Target, an Ig-like domain-containing protein from Bacillota (possibly one domain of it): MIYSGDTVRLKCHFKSLNGQSVDPTNPTLTTYDTDQTQIEQINLDDTNKEDVGVYFVDYQVPDDKQKIIFEFRGEHNSNPIVVRDSLEIKFN

Starting nanobody (VHH): DVQLVESGGGLVQPGGSLRLSCVASGFTISEYGMGWVRQAPGKGLEWVSYIFWLGEIFYADSVEGRFAISRDNAKNTLYLQMNRLKPEDTAVYYCAKEYSSISSGWPEPKLIAGQGTQVTVSS

The predicted pose of the binder on its target:
């Protein structure tokens, strides 16, 4: 249950097309509102990594949105890896 | 009832052209990342081209300048125009839709793909 103003750990597992955990090059997290407008883009580094391929951002959800879309993106062997999902946000 | 049906493959001489089509049903292609993945004999899968959900386009280095991905949202159809084909382009080509699965407790990338269409480039 995610409430307006919370900090939530957004997390993903980067995997190759073959299903192997991989550390991508140039990993980012981008968030969007439901109108497809970018809210924020964050470049990820080793401080965002828990294990091979496992990346996170402690993200403060916006006060004025009930849903956002988040997208982790990176590259492995010149191939894109994209993990996109949504987050429902409730008002107290 | 998500389905992807590829067509347009065949046998072609080096330097020739083919256009692949992928008709999608059960979802709206403009709302998802879509692309073409190929598998050459004895090789793993690789992205050939990919349209991110907001329209940015990726091409593998080996096909950039020769292949063009596009989509026709009215027909819910994805295309791959392949020009100046080379023997190394020989593969089964799959149309693929991205999605995220949380089977490990957080999101990871997954694909839904069709049956594939064979492209053979031989002299």
């Amino acid at each position: 249950m995610i409430y307006s103003g919370d900090t939530v750990r957004l997390k993903c597992h980067f995997k190759s097309l073959n299903g192997q955990s991989v550390d991508p090059t140039n990993p980012t997290l981008t968030t969007y509102d439901t109108d497809q407008t970018q809210i924020e883009q964050i470049n990820l580094d080793d401080t965002n990594k828990e294990d091979v391929g496992v990346y996170f951002v402690d993200y403060q959800v916006p006060d004025d949105k009930q849903k956002i879309i988040f997208e982790f993106r990176g590259e492995h062997n010149s191939n894109p890896i994209v993990v996109r999902d949504s987050l429902e946000i409730k008002f107290n | 009832d998500v389905q992807l049906v590829e067509s347009g493959g065949g046998l072609v001489q080096p330097g020739g052209s083919l256009r692949l089509s992928c008709v999608a049903s059960g979802f709206t292609i403009s709302e998802y990342g879509m692309g073409w993945v190929r598998q050459a004999p004895g090789k793993g899968l690789e992205w050939v081209s990919y349209i991110f959900w907001l329209g940015e386009i990726f091409y593998a280095d080996s096909v950039e300048g020769r292949f063009a991905i596009s989509r026709d949202n009215a027909k819910n159809t994805l295309y791959l125009q392949m020009n100046r084909l080379k023997p190394e382009d020989t593969a089964v080509y799959y149309c693929a839709k991205e999605y995220s699965s949380i089977s490990s407790g957080w999101p990871e990338p997954k694909l839904i793909a069709g049956q594939g269409t064979q492209v053979t480039v031989s002299s």

The site covered target strands around Lys11–His13, Ile69–Arg73 and Asn79–Asp85, along with Tyr32 and loop residues including Lys15, Leu17 and Gln36. Numbering ran sequentially along each chain and followed no antibody scheme. All structures and binding effects here came from computation, not experiment.

The first mutant carried Y50Q and E108D, and the predicted call was much weaker binding than the starting design, which remained the current lead. Binder Tyr50 had rested on target Pro80 and Val82, whereas glutamine only grazed Pro80. Binder Glu108 had touched target His13 and formed a salt bridge with Lys15, but aspartate kept no steady contact, probably for lack of reach.

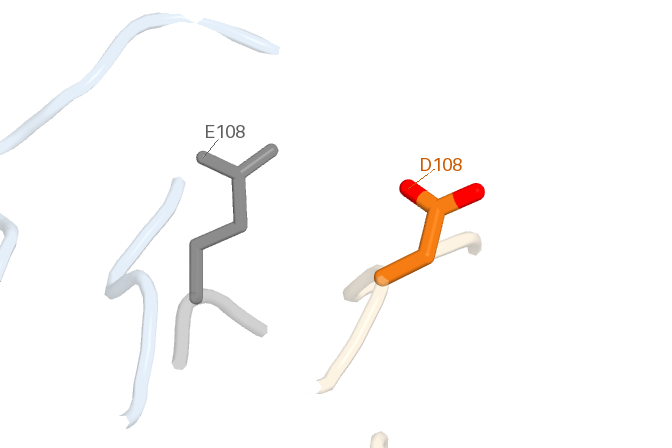
E108D, with the old binder laid onto the new pose, the old side chain gray and the new one orange; target residues, blue in close-ups, were too distant to draw. Here and below, any dashes link polar atoms that lie close in one sampled model; the text counts only contacts that most of the models share.

With S100W and W106D, predicted affinity stayed about where it was, and neither replacement was kept. Binder Trp100 retained serine's hydrogen bond to the target Arg84 backbone and added packing against Val83 and Arg84. Binder Asp106 gave up tryptophan's contacts with target Cys12, His13 and Val54 but formed a salt bridge with Lys11. Gains and losses may have cancelled.

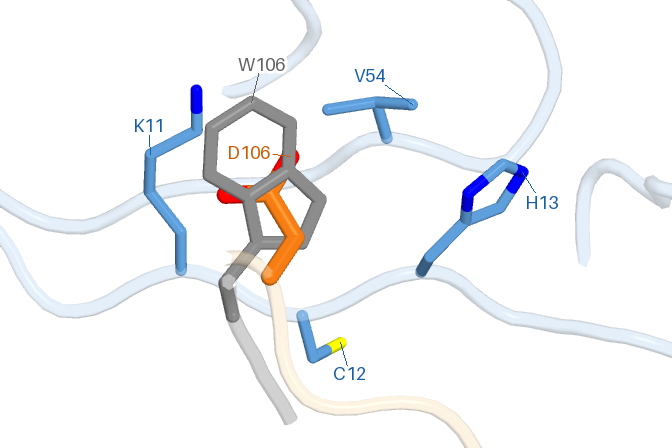
W106D beside target Lys11, Cys12, His13 and Val54.

When it came to E98W and P107L, modelled binding got far worse, so the current lead stood. Binder Glu98 had only brushed target Val82 and Arg84, while tryptophan leaned on Leu17. Binder Leu107 added a backbone hydrogen bond to target Lys11 and contacts with Val83 and Asp85, but its neighbours Trp106 and Glu108 lost their packing against target His13. Neither replacement could be blamed alone.

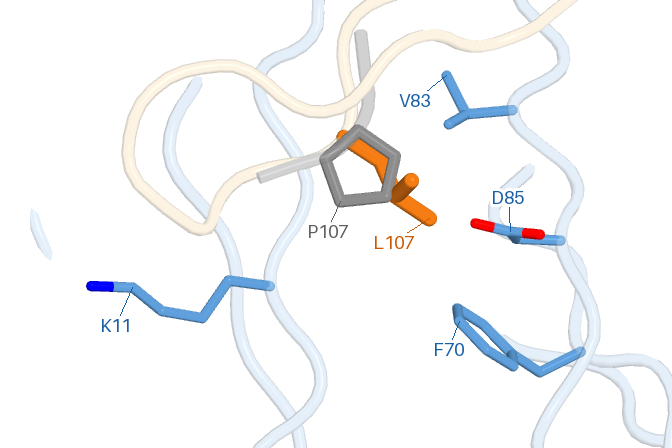
P107L with target Lys11, Phe70, Val83 and Asp85.

With F52S and W53S, the binder was expected to bind far less tightly, and the pair was dropped. Binder Phe52 had covered target Arg73, Pro80 and Val82, while binder Trp53 lay against target Tyr32, Gln36, Ile69 and Arg84 and hydrogen-bonded to Glu71. No reliable pose emerged, plausibly because two small polar side chains could not replace so much aromatic surface.

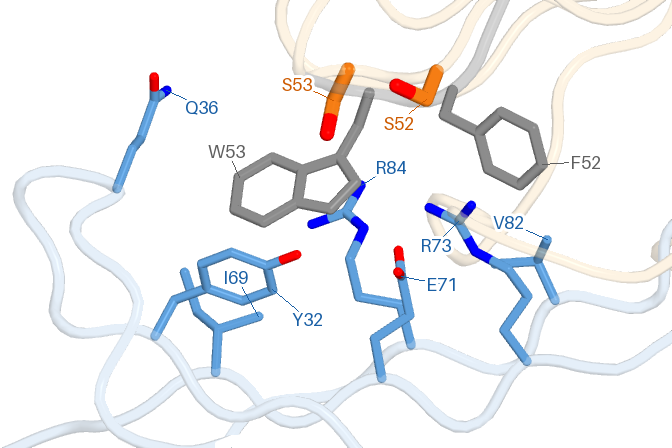
F52S and W53S laid onto the earlier pose, with target Tyr32, Glu71, Arg73, Val82 and Arg84.

Should the binder carry Y50N and F52Y, the prediction ran, its affinity would fall steeply. Binder Asn50 made no lasting contact where tyrosine had met target Pro80 and Val82. Binder Tyr52 still touched both but lost target Arg73. The pose shifted, and the backbone bond between binder Pro107 and target His13 disappeared, suggesting that this patch helped position the whole binder. Neither replacement was retained.

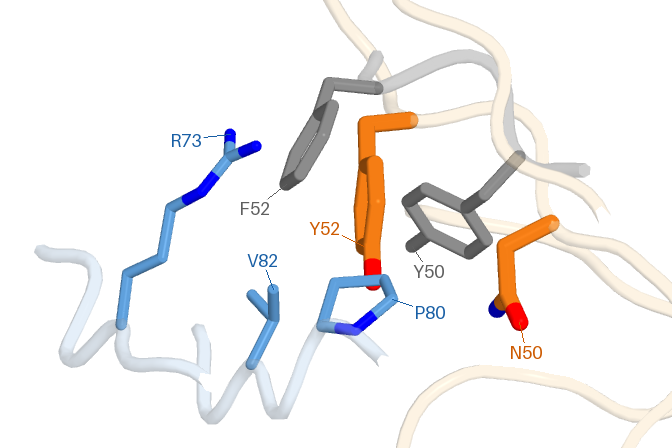
Y50N and F52Y near target Arg73, Pro80 and Val82.

G33Y and P107F were logged next, and computed affinity worsened. Binder Tyr33 hydrogen-bonded to target Glu71 and touched Val82 and Arg84, where glycine had contributed little. Binder Phe107 gained a backbone bond to target Lys11 and contact with Asp85. However, binder Phe52 lost target Val82 and binder Phe58 lost target Ser78, so the added bulk may have disturbed existing packing. The current lead stayed.

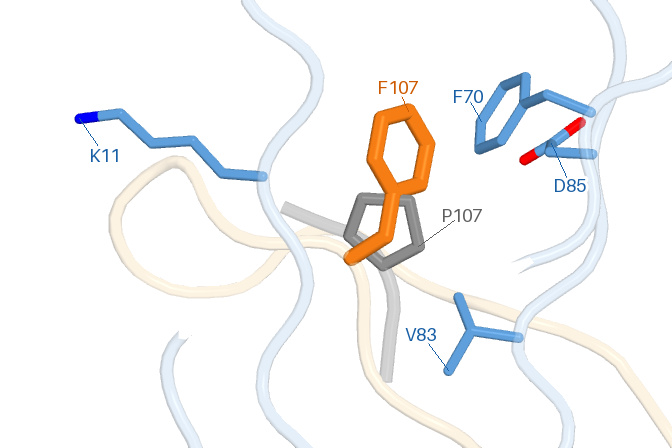
P107F among target Lys11, Phe70, Val83 and Asp85.

For F52Q with W53T, the predicted call was greatly reduced binding, and the mutant was set aside. It could not be placed on the target with confidence. Glutamine and threonine, though larger than serine, apparently could not stand in for rings that had spanned the target from Pro80 to Tyr32.

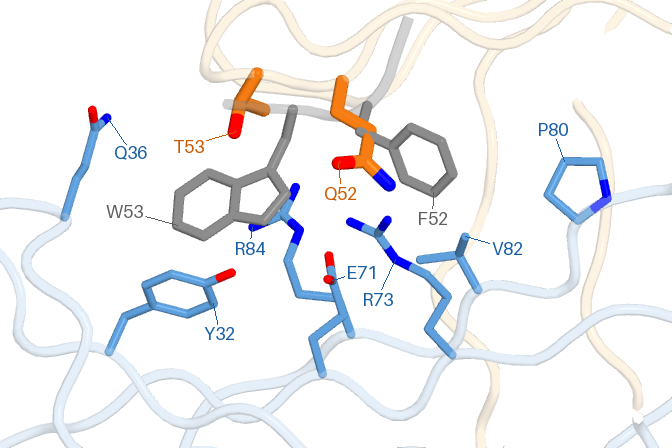
F52Q and W53T laid onto the earlier pose, with target Tyr32, Glu71, Arg73, Pro80 and Arg84.

With Y50K and L111I, predicted affinity rose, and this mutant became the current lead. Binder Lys50 kept target Pro80, perhaps through its long aliphatic stem, but let go of Val82. Binder Ile111 sat against target Leu17 as leucine had, and binder Val37 now joined it. Better burial of that hydrophobic residue may have helped, although the replacements were not tested separately.

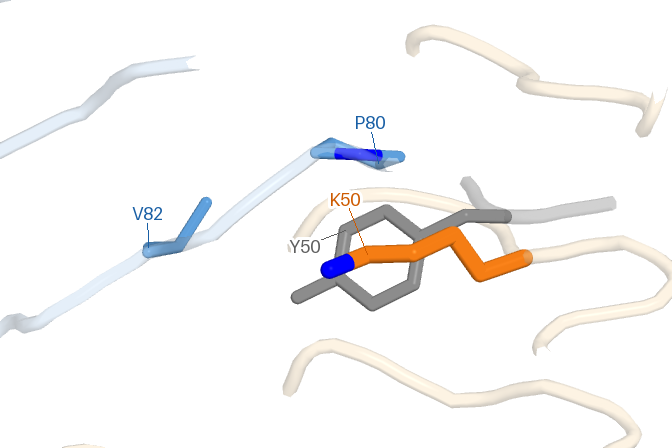
Y50K beside target Pro80 and Val82.

As for S100K and W106I, modelled binding got better, and both were carried forward. Binder Lys100 exchanged serine's hydrogen bond to the target Arg84 backbone for a salt bridge with Asp85. Binder Ile106 retained target Lys11, Cys12 and His13, losing only Val54. The charge pair was a plausible source of the gain, and a large ring seemed unnecessary at 106.

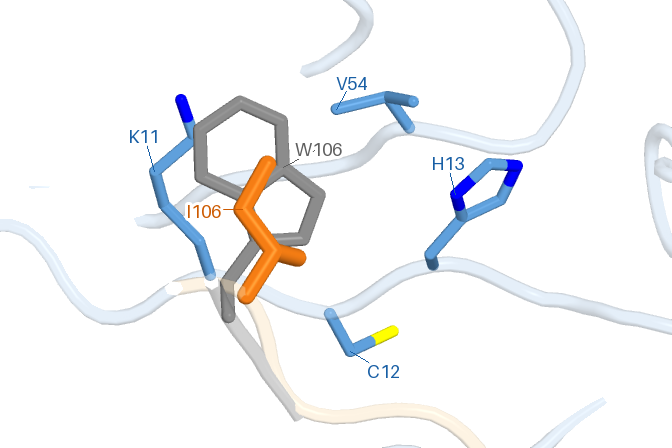
W106I with target Lys11, Cys12, His13 and Val54.

With Y32H and P107L, the binder was expected to bind more tightly, and the current lead took on both. Binder residue 32 only skimmed target Arg84 before and after. Binder Leu107 kept proline's backbone bond to target His13, added one to Lys11, and nestled against Phe70, Val83, Arg84 and Asp85. Leucine offered a backbone NH that proline lacked, which probably extended the strand pairing. Its earlier poor showing may therefore have reflected E98W or the different background.

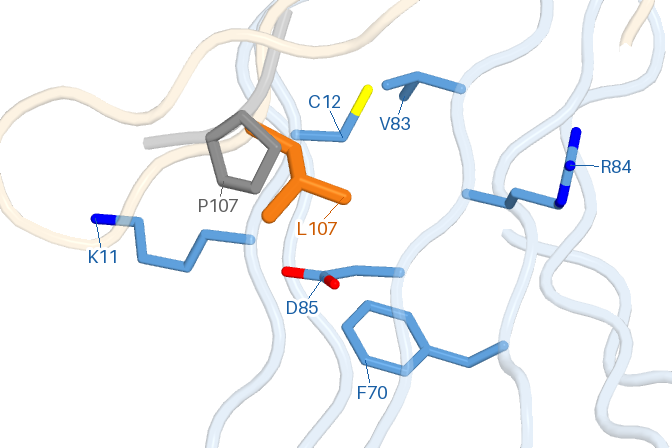
P107L among target Lys11, Cys12, Phe70, Val83, Arg84 and Asp85.

Should the binder carry I102E and L107I, its affinity was predicted to rise, making this mutant the current lead. Binder Ile107 preserved the backbone pairing and traded target Asp85 for Cys12; its branched side chain may have suited a strand-like conformation. Binder Glu108 also regained target His13. Binder Glu102 put a negative charge near target Asp85, which isoleucine had scarcely touched, so its contacts did not explain the gain.

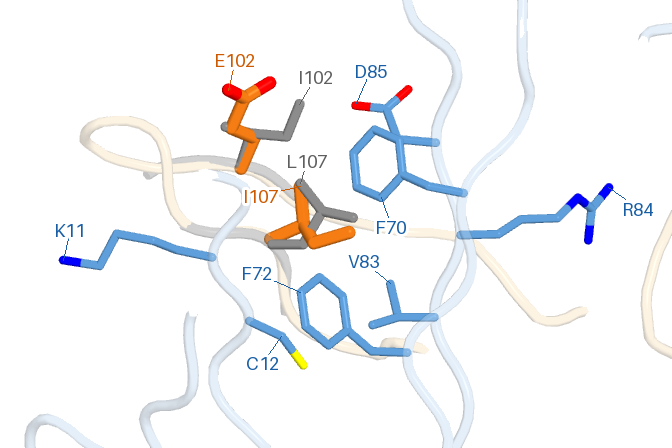
L107I and I102E with target Lys11, Cys12, Phe70, Val83 and Asp85.

F58V and P109W were logged with a sharp drop in computed affinity and went no further. Binder Phe58 had rested on target Asn79 and Pro80, and binder Pro109 on target Ile81 and Val83. The mutant had no dependable pose. Lost ring surface at 58, crowding at 109 or the loss of proline's rigidity could each have contributed.

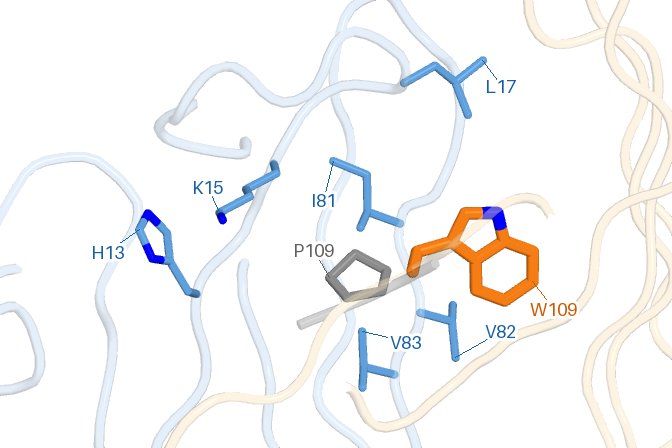
P109W near target His13, Lys15, Leu17, Ile81 and Val83.

A look at I107L with I111L gave a prediction of reduced binding, so both isoleucines stayed. Binder Leu107 kept the backbone pairing but lost target Cys12 and Arg84 while picking up Asp85, and binder Glu108 slipped off target His13. Binder Leu111 still met target Leu17. With size unchanged, branching seemed to matter at one or both positions.

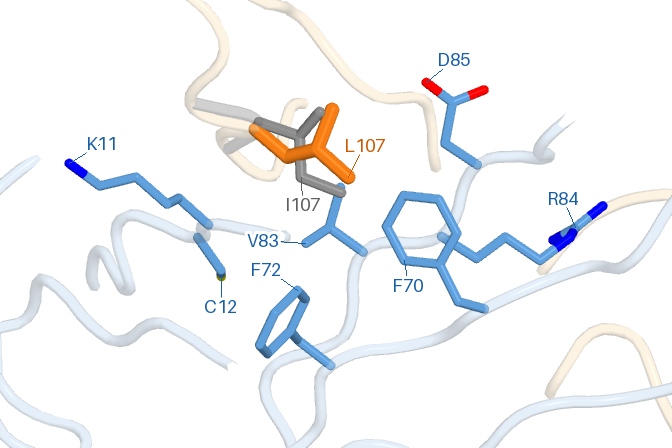
I107L with target Cys12, Phe70, Val83, Arg84 and Asp85.

With F58Y and I107A, predicted affinity fell a long way, and the current lead was unchanged. Binder Tyr58 hydrogen-bonded to target Asn79 and stayed on Pro80. Binder Ala107 lost all of isoleucine's packing, including target Phe70 and Val83, along with the backbone bond to Lys11. A methyl group was probably too small to anchor this stretch.

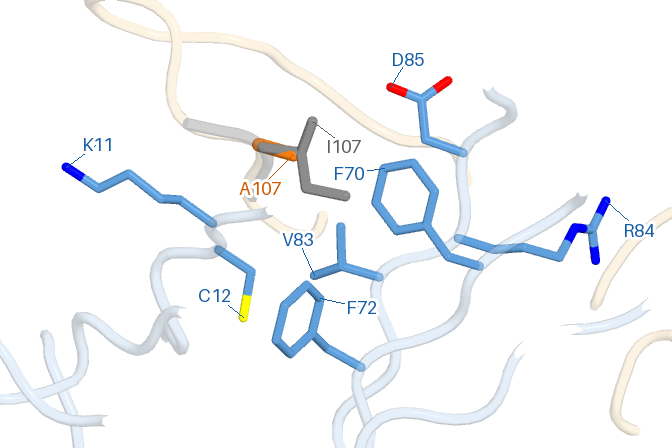
I107A with target Lys11, Cys12, Phe70, Phe72 and Val83.

When it came to F52Y and W53E, modelled binding got much worse, and neither was adopted. Binder Tyr52 held only target Val82. Binder Glu53 formed a salt bridge with target Arg84 but surrendered tryptophan's broad packing and its hydrogen bond to Glu71. Binder Glu31 also lost its backbone bond to target Arg84. A charge pair seemed a poor substitute for the ring.

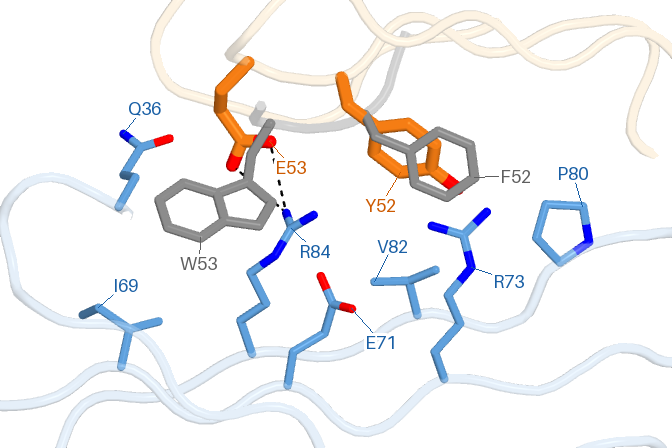
F52Y and W53E near target Ile69, Glu71, Arg73, Val82 and Arg84.

With E31D and G105Y, the binder was expected to bind much less tightly, and the pair was discarded. Binder Asp31 kept glutamate's backbone hydrogen bond to target Arg84, and binder Tyr105, like glycine, hardly reached target Lys11. The contacts did not account for the loss.

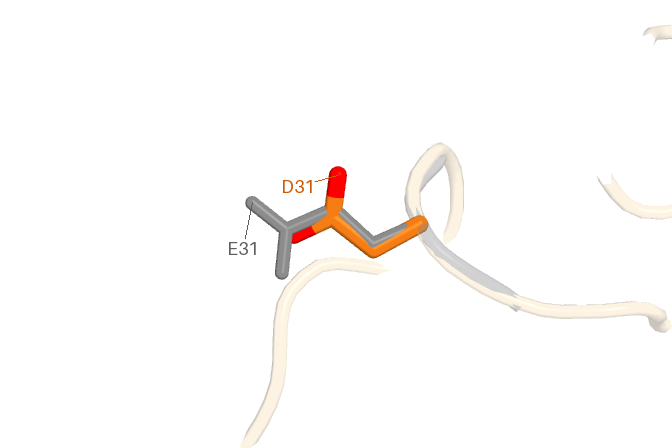
E31D, with no target residue near enough to draw.

Were the binder to carry F52E and I107R, its affinity would be predicted to fall. Binder Glu52 kept target Val82 but lost Pro80 and Arg73, forming no salt bridge with the latter. Binder Arg107 maintained the backbone pairing and bridged to target Asp85 while losing Cys12 and Arg84. The new charge pair apparently did not repay the lost packing, and the current lead stood.

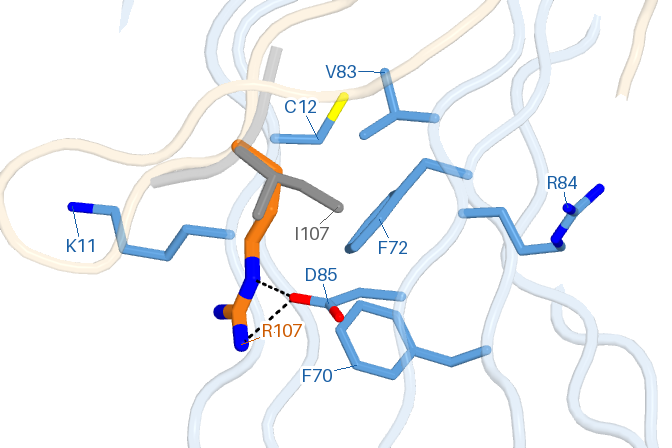
I107R among target Lys11, Cys12, Phe70, Val83, Arg84 and Asp85.

F52Q and W53Q were logged with computed affinity greatly worsened, and were not kept. In place of the rings' broad contacts, binder Gln52 merely grazed target Val82 and binder Gln53 target Arg84. The pose moved, and binder Glu31 and Ile107 both lost contact with that arginine, again suggesting that the aromatic pair steadied the wider interface.

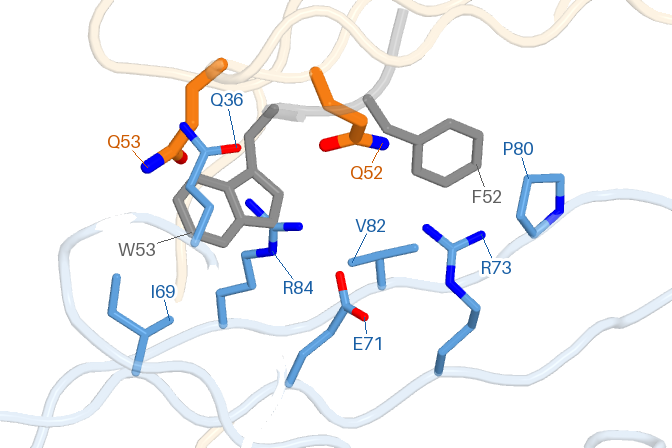
F52Q and W53Q with target Ile69, Glu71, Arg73, Pro80, Val82 and Arg84.

The best design, predicted to bind far better than the start and modelled with a confident interface, carried Y32H, Y50K, S100K, I102E, W106I, P107I and L111I: DVQLVESGGGLVQPGGSLRLSCVASGFTISEHGMGWVRQAPGKGLEWVSKIFWLGEIFYADSVEGRFAISRDNAKNTLYLQMNRLKPEDTAVYYCAKEYKSESSGIIEPKIIAGQGTQVTVSS

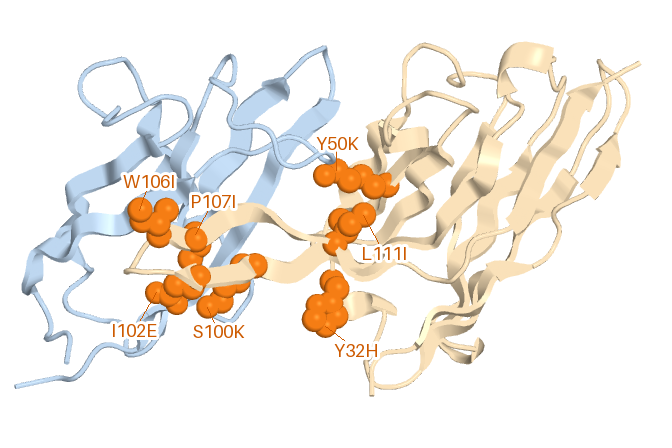
The whole final complex, with the target pale blue, the binder pale orange and side chains differing from the start as orange spheres.

Because replacements came in pairs, preferences at single positions remained inferences. The predictions favored binder Phe52 over target Arg73, Pro80 and Val82, and binder Trp53 against target Tyr32, Ile69, Glu71 and Arg84. At binder 107 they favored a sizeable aliphatic residue, preferably isoleucine, pairing its backbone with target Lys11 and His13 while covering Phe70 and Val83. Supporting this core were binder Ile106 along target Lys11–His13, binder Ile111 on target Leu17, binder Lys50 and Phe58 on target Pro80, and binder Pro109 on target Ile81 and Val83. Long charged side chains suited binder 100 and 108: lysine for target Asp85 and glutamate for target Lys15.

The predictions disfavored mutants with polar replacements at binder 52 and 53, amides at 50, alanine at 107, aspartate at 108, or bulky rings added at 33, 98, 105 or 109. They also argued against trading broad aromatic packing for a new salt bridge.